# Substitutions in a nanobody designed against a HicB family antitoxin

The starting design was a 126-residue nanobody modelled against a betaproteobacterial HicB family antitoxin from a type II toxin-antitoxin system. Its CDR2 sat against a target helix, while CDR3 reached along that helix to a neighbouring loop and strand.

Target sequence (possibly a single domain): MVTFMAFVRRQADGSCTVEFPDLPGCVAVAAHPEHAGALAGDELARYLAALTQFGEPIPKPSSNAQLAHDPRRGNAELVAFGIDPRLLGLAHALTYHTL

Starting nanobody: QVQLQESGGGLVQAGGSLRLSCAASGGIFSGGAMAWFRQAPGKAREFAAGISIRFGRTDYEDSVKGRFTISRDNAKNTMYLQMNSLKPEDTAVYYCAASESALVAALVWERSNVYWGKGTQVTVSS

Computed backbone of the complex, before any changes:
């Protein structure tokens, strides 16, 4: 189990954004906050599969303590997202442009 | 807020070429993705070509492979679509799209916050 912390923010229009500070461009937007967890988990899995497919290293996740003081956090909630490393191989097989 | 401005559309004879441009302003997705979609009359809007800025990877819908080339000028924050060997079937409104997500698939699946241009008409006559 590898865990990445995310910044979760409610937007003025009621939508919810989820950003992973350790993974540039790993972002999910949910029109309704109750869907944010599933959409972000899915985006995380696809992003990690892309790193593997393109031969880039998966970065070491920052701790909650490190991110609690990160200036980028602002008023964002810190939320942990876990992923099973064994599933990264399957996510790799399901990536991009086949649908 | 991100704004996308398409240009370069027009009327061209079959076999001809056009180059579409999409200028992005108001927030640059250095880690995101951009794409071209098209909507032919009476049809759903469909993916044509995309580029991941984070990963430098391109993808194309099968019917345009080998004829269309997507590219990006990093200095100008402008994406291009070079369209060669145009066919009447390529007649459509072409839309520029951008997302903060690095994955072109997110644009195809419309699962992320996607910013759209107003579209530019391409008409290919016989």
């Amino acid at each position: 189990m590898v865990t990445f912390m995310a910044f979760v923010r409610r937007q003025a229009d009621g939508s919810c954004t989820v950003e992973f500070p350790d993974l540039p461009g790993c972002v999910a937007v949910a029109a309704h906050p109750e869907h944010a967890g599933a959409l972000a988990g899915d985006e995380l899995a696809r992003y990690l599969a892309a790193l593997t497919q393109f031969g880039e290293p998966i970065p070491k996740p920052s701790s909650n303590a490190q991110l609690a003081h990160d200036p980028r956090r602002g008023n964002a909630e810190l939320v942990a997202f876990g992923i099973d490393p064994r599933l990264l191989g399957l996510a790799h097989a399901l990536t991009y442009h086949t649908l | 807020q991100v704004q996308l401005q398409e240009s370069g559309g027009g009327l061209v004879q079959a076999g001809g070429s056009l180059r579409l441009s999409c200028a992005a302003s108001g927030g640059i997705f250095s880690g995101g993705a951009m794409a071209w979609f098209r909507q032919a009359p009476g049809k759903a809007r469909e993916f044509a070509a995309g580029i991941s800025i984070r990963f430098g990877r391109t993808d194309y819908e099968d019917s345009v492979k080998g004829r269309f080339t997507i590219s990006r000028d990093n200095a100008k924050n402008t994406m291009y679509l070079q369209m060669n060997s145009l066919k009447p079937e390529d007649t459509a409104v072409y839309y520029c799209a951008a997302s903060e997500s690095a994955l072109v698939a997110a644009l195809v699946w419309e699962r992320s916050n996607v910013y759209w241009g107003k579209g530019t008409q391409v008409t290919v006559s016989s």

Residues are numbered sequentially along each chain, without an antibody numbering scheme. In CDR2, Phe55 lay against the target's Tyr47, Ala50, Leu51 and Phe54, and Arg57 also leaned on Phe54. The binder's Arg54 hydrogen-bonded to target Tyr47 and formed a salt bridge with Glu56.

In CDR3, Ser101 hydrogen-bonded to target Glu43, Ala102 paired backbone to backbone with target Gly25, Leu103 rested on target Arg46 and Asn113 on target Val29. Arg111 formed a salt bridge with target Asp42, close to the like charge of Arg46.

All structures and outcomes here are model predictions, and none was checked by experiment. Each mutant was made from and compared with the parent, meaning the best design up to that point. Substitutions always refer to the binder.

## Arg57Ile

With Arg57Ile included, the binder was predicted to fall far short of the parent. Arg57 had rested on target Phe54, and the mutant could not be placed reliably on the target. Isoleucine might seem a natural partner for an aromatic ring, but its branched, wholly nonpolar side chain may have suited this CDR2 position poorly.

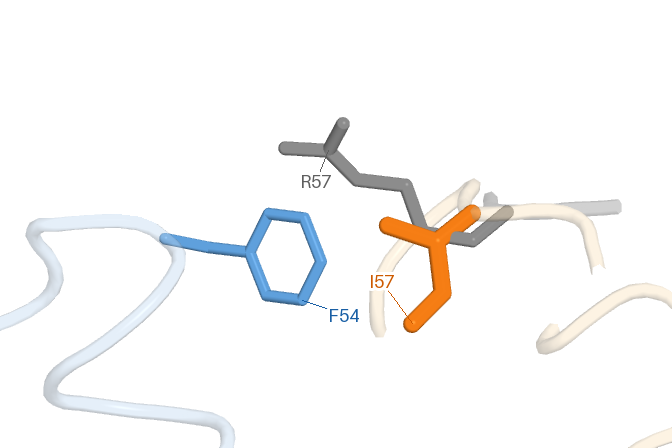
Arg57Ile beside target Phe54, with the old side chain in gray, the new one in orange and target residues in blue. The close-ups each come from a single predicted structure, whose polar contacts are dashed; some don't hold up in repeat predictions, and the text doesn't count them.

## Phe55Leu

The computed verdict on Phe55Leu was strongly detrimental. Phe55 had covered the target's Tyr47, Ala50, Leu51 and Phe54, whereas the leucine mutant had no dependable binding pose. Leucine is also hydrophobic, so the loss suggested that this patch needed the size and flat face of the phenyl ring.

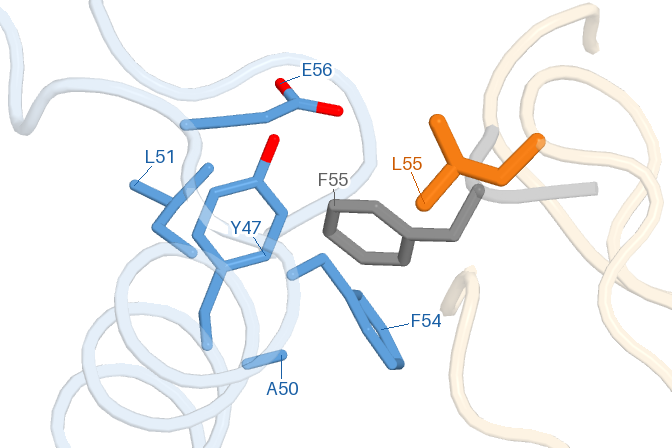
Phe55Leu laid onto the parent's pose, near target Tyr47, Ala50, Leu51 and Phe54.

## Phe55Trp

After Phe55Trp, the binder was predicted to bind far more loosely. The model no longer settled on a complex, although the side chain remained aromatic. The larger indole may not have fitted where phenylalanine lay between target Tyr47 and Phe54.

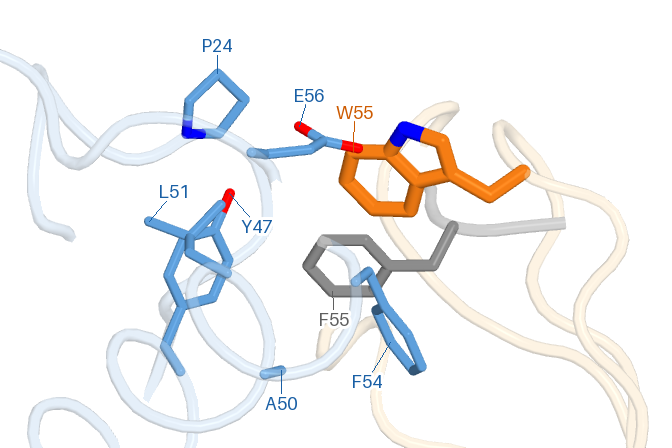
Phe55Trp superposed on the parent's pose, with target Tyr47, Ala50, Leu51 and Phe54 nearby.

## Ser101Glu and Arg111Asn

Much weaker binding was computed for Ser101Glu with Arg111Asn, and the pose became uncertain. Glutamate put a negative charge where serine had hydrogen-bonded to target Glu43, and asparagine removed the charge that had paired with target Asp42. Either could have hurt against this acidic stretch of helix, but their effects were not separated.

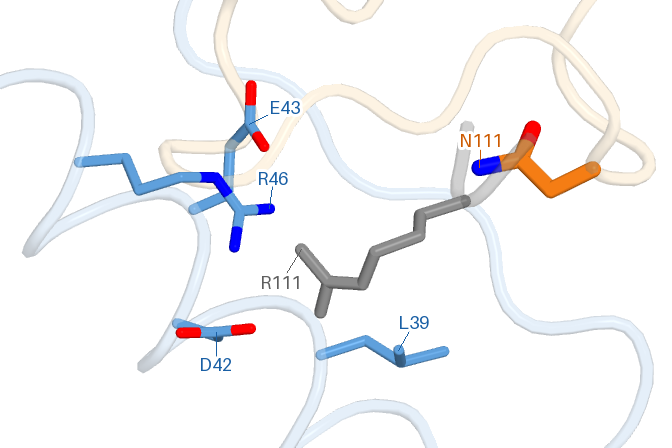
Arg111Asn laid onto the parent's pose, near target Asp42, Glu43 and Arg46.

## Asn113Leu

Following Asn113Leu, the binder was expected to hold the target less tightly. Asn113 had rested against Val29 on the target strand, while leucine made no lasting contact. The added hydrophobic surface apparently found nothing to cover.

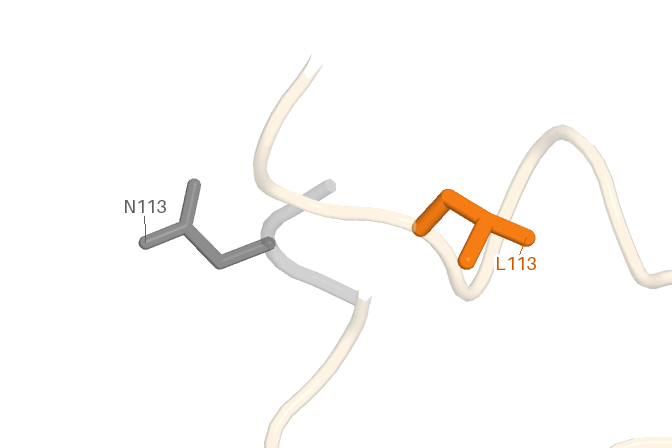
Asn113Leu, with the parent laid onto the mutant's pose and no target residue close enough to draw.

## Ser101Arg

Carrying Ser101Arg, the binder was predicted to track the parent closely. Arginine replaced the hydrogen bond to target Glu43 with a salt bridge and also lay against target Val27. The cost of ordering and desolvating a long charged side chain may have offset those gains, and serine was kept.

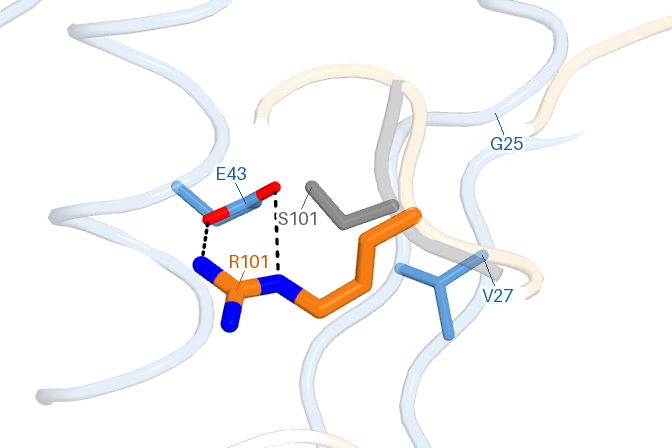
Ser101Arg among target Gly25, Val27 and Glu43.

## Gly31Leu and Phe55Trp

Gly31Leu with Phe55Trp was modelled as highly detrimental. Gly31, in CDR1, had only grazed target Pro24 and Gly25, and the mutant yielded no trustworthy complex. Since Phe55Trp had done similar damage alone, little could be learned about leucine at position 31.

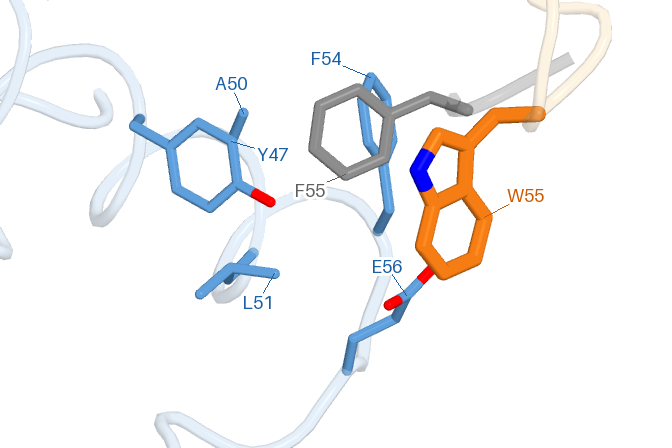
Phe55Trp from the double mutant, laid onto the parent's pose near target Tyr47, Ala50, Leu51 and Phe54.

## Ala102Leu and Trp109Ala

After Ala102Leu and Trp109Ala, predicted binding was far looser, with no well-defined pose. Ala102 had sat close against target Gly25, sharing a backbone hydrogen bond that a bulkier side chain might prise apart. Trp109 had no stable target contact, but alanine there could have altered CDR3 itself, so neither substitution could be singled out.

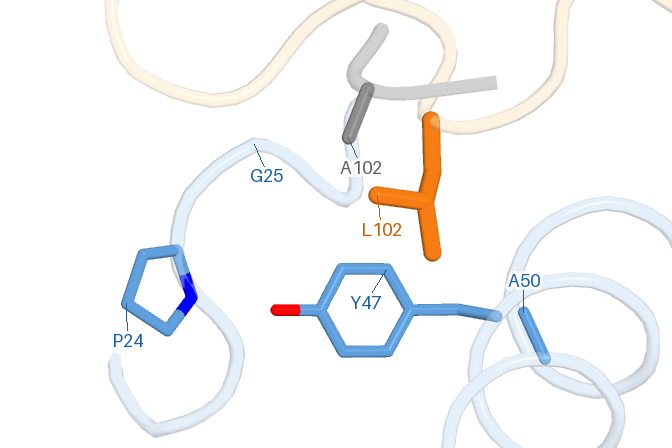
Ala102Leu near target Pro24, Gly25, Tyr47 and Ala50.

## Asp59Ser

For Asp59Ser, computed binding was much weaker and the pose was unresolved. Asp59 had made no consistent contact with the target, so the contacts did not explain this. It may have helped to hold CDR2 in shape.

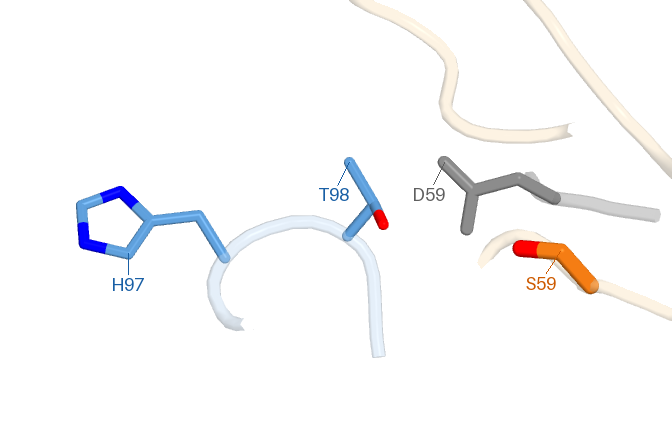
Asp59Ser with target His97 and Thr98.

## Gly31Thr and Ser101Asn

Following Gly31Thr and Ser101Asn, the binder was expected to grip the target more tightly. Threonine rested on target Pro24, which glycine had only brushed. Asn101 kept the hydrogen bond to target Glu43, added one to the backbone of target Val27 and lay against that residue.

An amide can both donate and accept hydrogen bonds, which plausibly suited a position between helix and strand. The gain belonged to the pair, and both substitutions entered the parent.

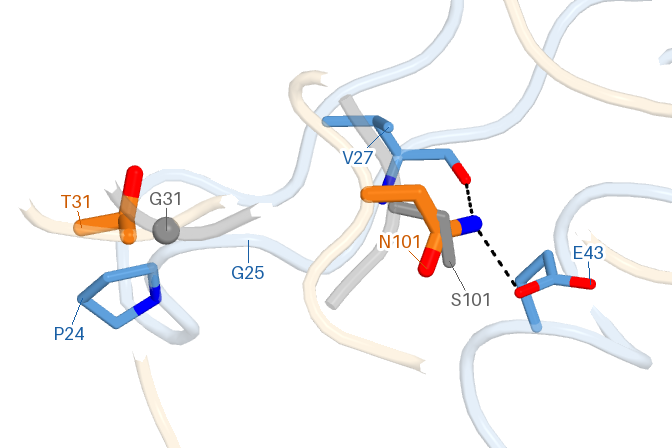
Gly31Thr and Ser101Asn with target Pro24, Gly25, Val27 and Glu43.

## Arg57Asn

With Arg57Asn included, the binder was predicted to outbind the parent by a wide margin. Asparagine leaned on target Phe54 just as arginine had, so the contacts alone did not account for the gain. Given the earlier isoleucine result, a compact polar residue may have better supported the bend of CDR2. This mutant became the parent.

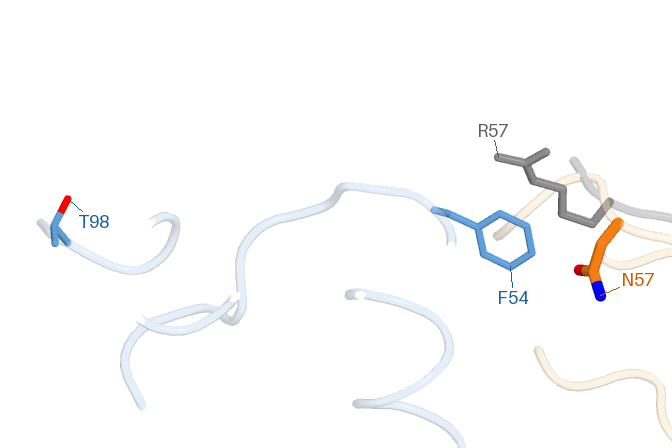
Arg57Asn near target Phe54 and Thr98.

## Phe55Tyr and Leu103Ala

The modelled verdict on Phe55Tyr with Leu103Ala was severely detrimental, and no reliable pose emerged. Tyrosine brought a hydroxyl to the largely nonpolar patch under Phe55. Alanine removed most of a side chain that, in this parent, lay on target Arg46 and Tyr47. Either or both could have loosened the modelled hold on the helix.

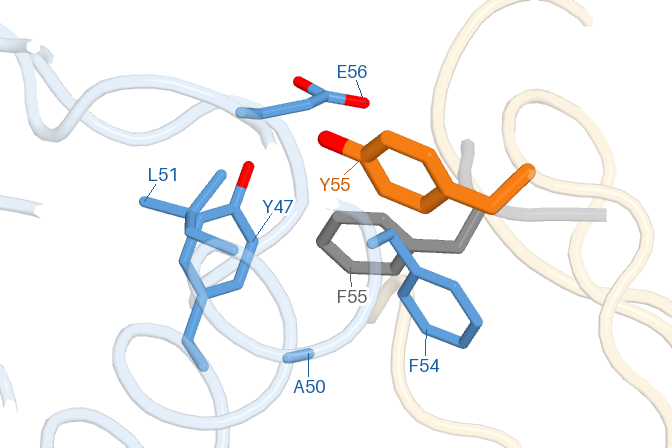
Phe55Tyr laid onto the parent's pose, near target Tyr47, Ala50, Leu51 and Phe54.

## Ser112Glu

After Ser112Glu, the binder was predicted to bind more loosely. Serine had just skimmed target Val29, whereas glutamate sat near the like charge of target Glu43. The neighbouring Arg111 lost the contacts it made in this parent through a backbone hydrogen bond to target Val29 and salt bridges to Asp42 and Glu43. Repulsion probably displaced this part of CDR3.

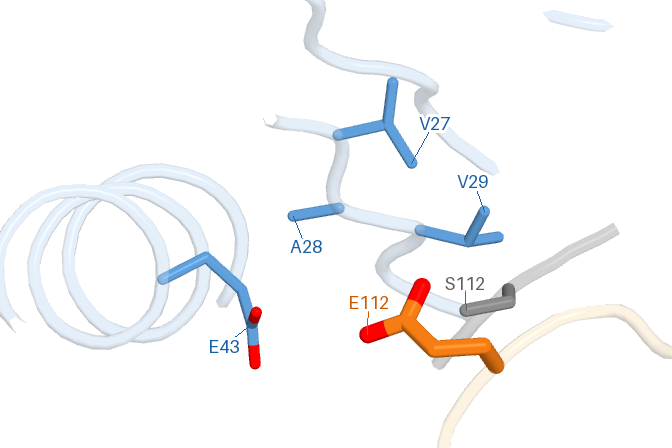
Ser112Glu near target Val27, Ala28, Val29 and Glu43.

## Val108Lys

Weaker binding was computed for Val108Lys. Valine had made only glancing contact with target Glu43. Lysine formed a salt bridge with it and lay against target Arg46, but this brought two positive charges together. Meanwhile the binder's Arg111 lost its own bridge to Glu43, and Asn101 no longer rested on target Val27. The new ion pair seemed to come at the expense of an existing one.

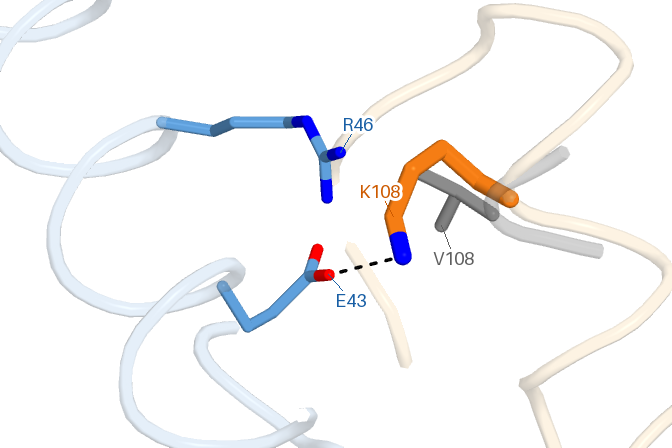
Val108Lys beside target Glu43 and Arg46.

## Trp109Asp

Following Trp109Asp, the binder was expected to bind more tightly. Neither residue kept up any contact with the target, so the effect was presumably indirect, perhaps through the shape of CDR3. Elsewhere, Phe55 gained contact with target Glu56, and Arg111 settled against target Arg46 while giving up its salt bridge to Asp42. The substitution was carried forward.

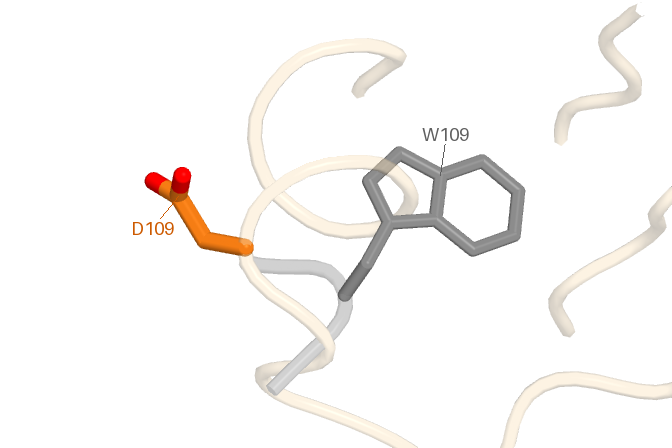
Trp109Asp, with no target residue near enough to be drawn.

## Thr31Tyr and Asn57Glu

With Thr31Tyr and Asn57Glu together, the binder was predicted to perform about as well as the parent. Tyrosine rested on target Pro24 and glutamate on target Phe54, just as their predecessors had. Both sites appeared to tolerate a larger side chain with a polar group, although opposing effects could have cancelled. The parent was retained.

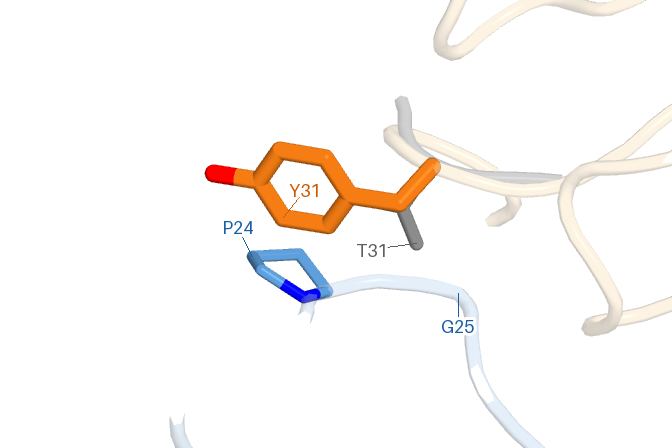
Thr31Tyr near target Pro24 and Gly25.

## The final design

The best design carried Gly31Thr, Arg57Asn, Ser101Asn and Trp109Asp. Its predicted binding was far better than that of the starting nanobody, and its interface was modelled with confidence.

Final nanobody: QVQLQESGGGLVQAGGSLRLSCAASGGIFSTGAMAWFRQAPGKAREFAAGISIRFGNTDYEDSVKGRFTISRDNAKNTMYLQMNSLKPEDTAVYYCAASENALVAALVDERSNVYWGKGTQVTVSS

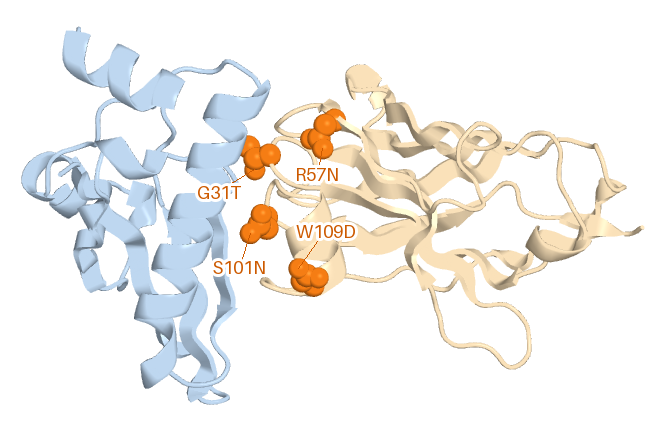
The final complex, with the target in pale blue, the binder in pale orange and side chains that differ from the start as orange spheres.

## What the predictions favored

On the target helix, the predictions favored phenylalanine at binder position 55, covering Tyr47, Ala50, Leu51 and Phe54 and reaching Glu56. Every mutant that replaced it fared far worse. Beside it, the binder's Arg54, never varied, bonded to target Tyr47 and Glu56, and Leu103 rested on target Arg46. At position 57, against target Phe54, asparagine was strongly preferred to arginine, and isoleucine was disfavored.

Along the target loop and strand, the favored arrangement used small or moderately sized side chains and backbone hydrogen bonds. Thr31 met target Pro24, Ala102 paired with Gly25, Asn101 linked the Val27 backbone to Glu43, and Ser112 lay on Val27. Arg111 bonded to the backbone of target Val29 and supplied the countercharge for Glu43.

The predictions argued against crowding target Glu43 with an acid at binder position 112 or a competing lysine at 108, and against leucine at 113. Positions without steady target contact also mattered: aspartate was favored over serine at 59 and over tryptophan at 109.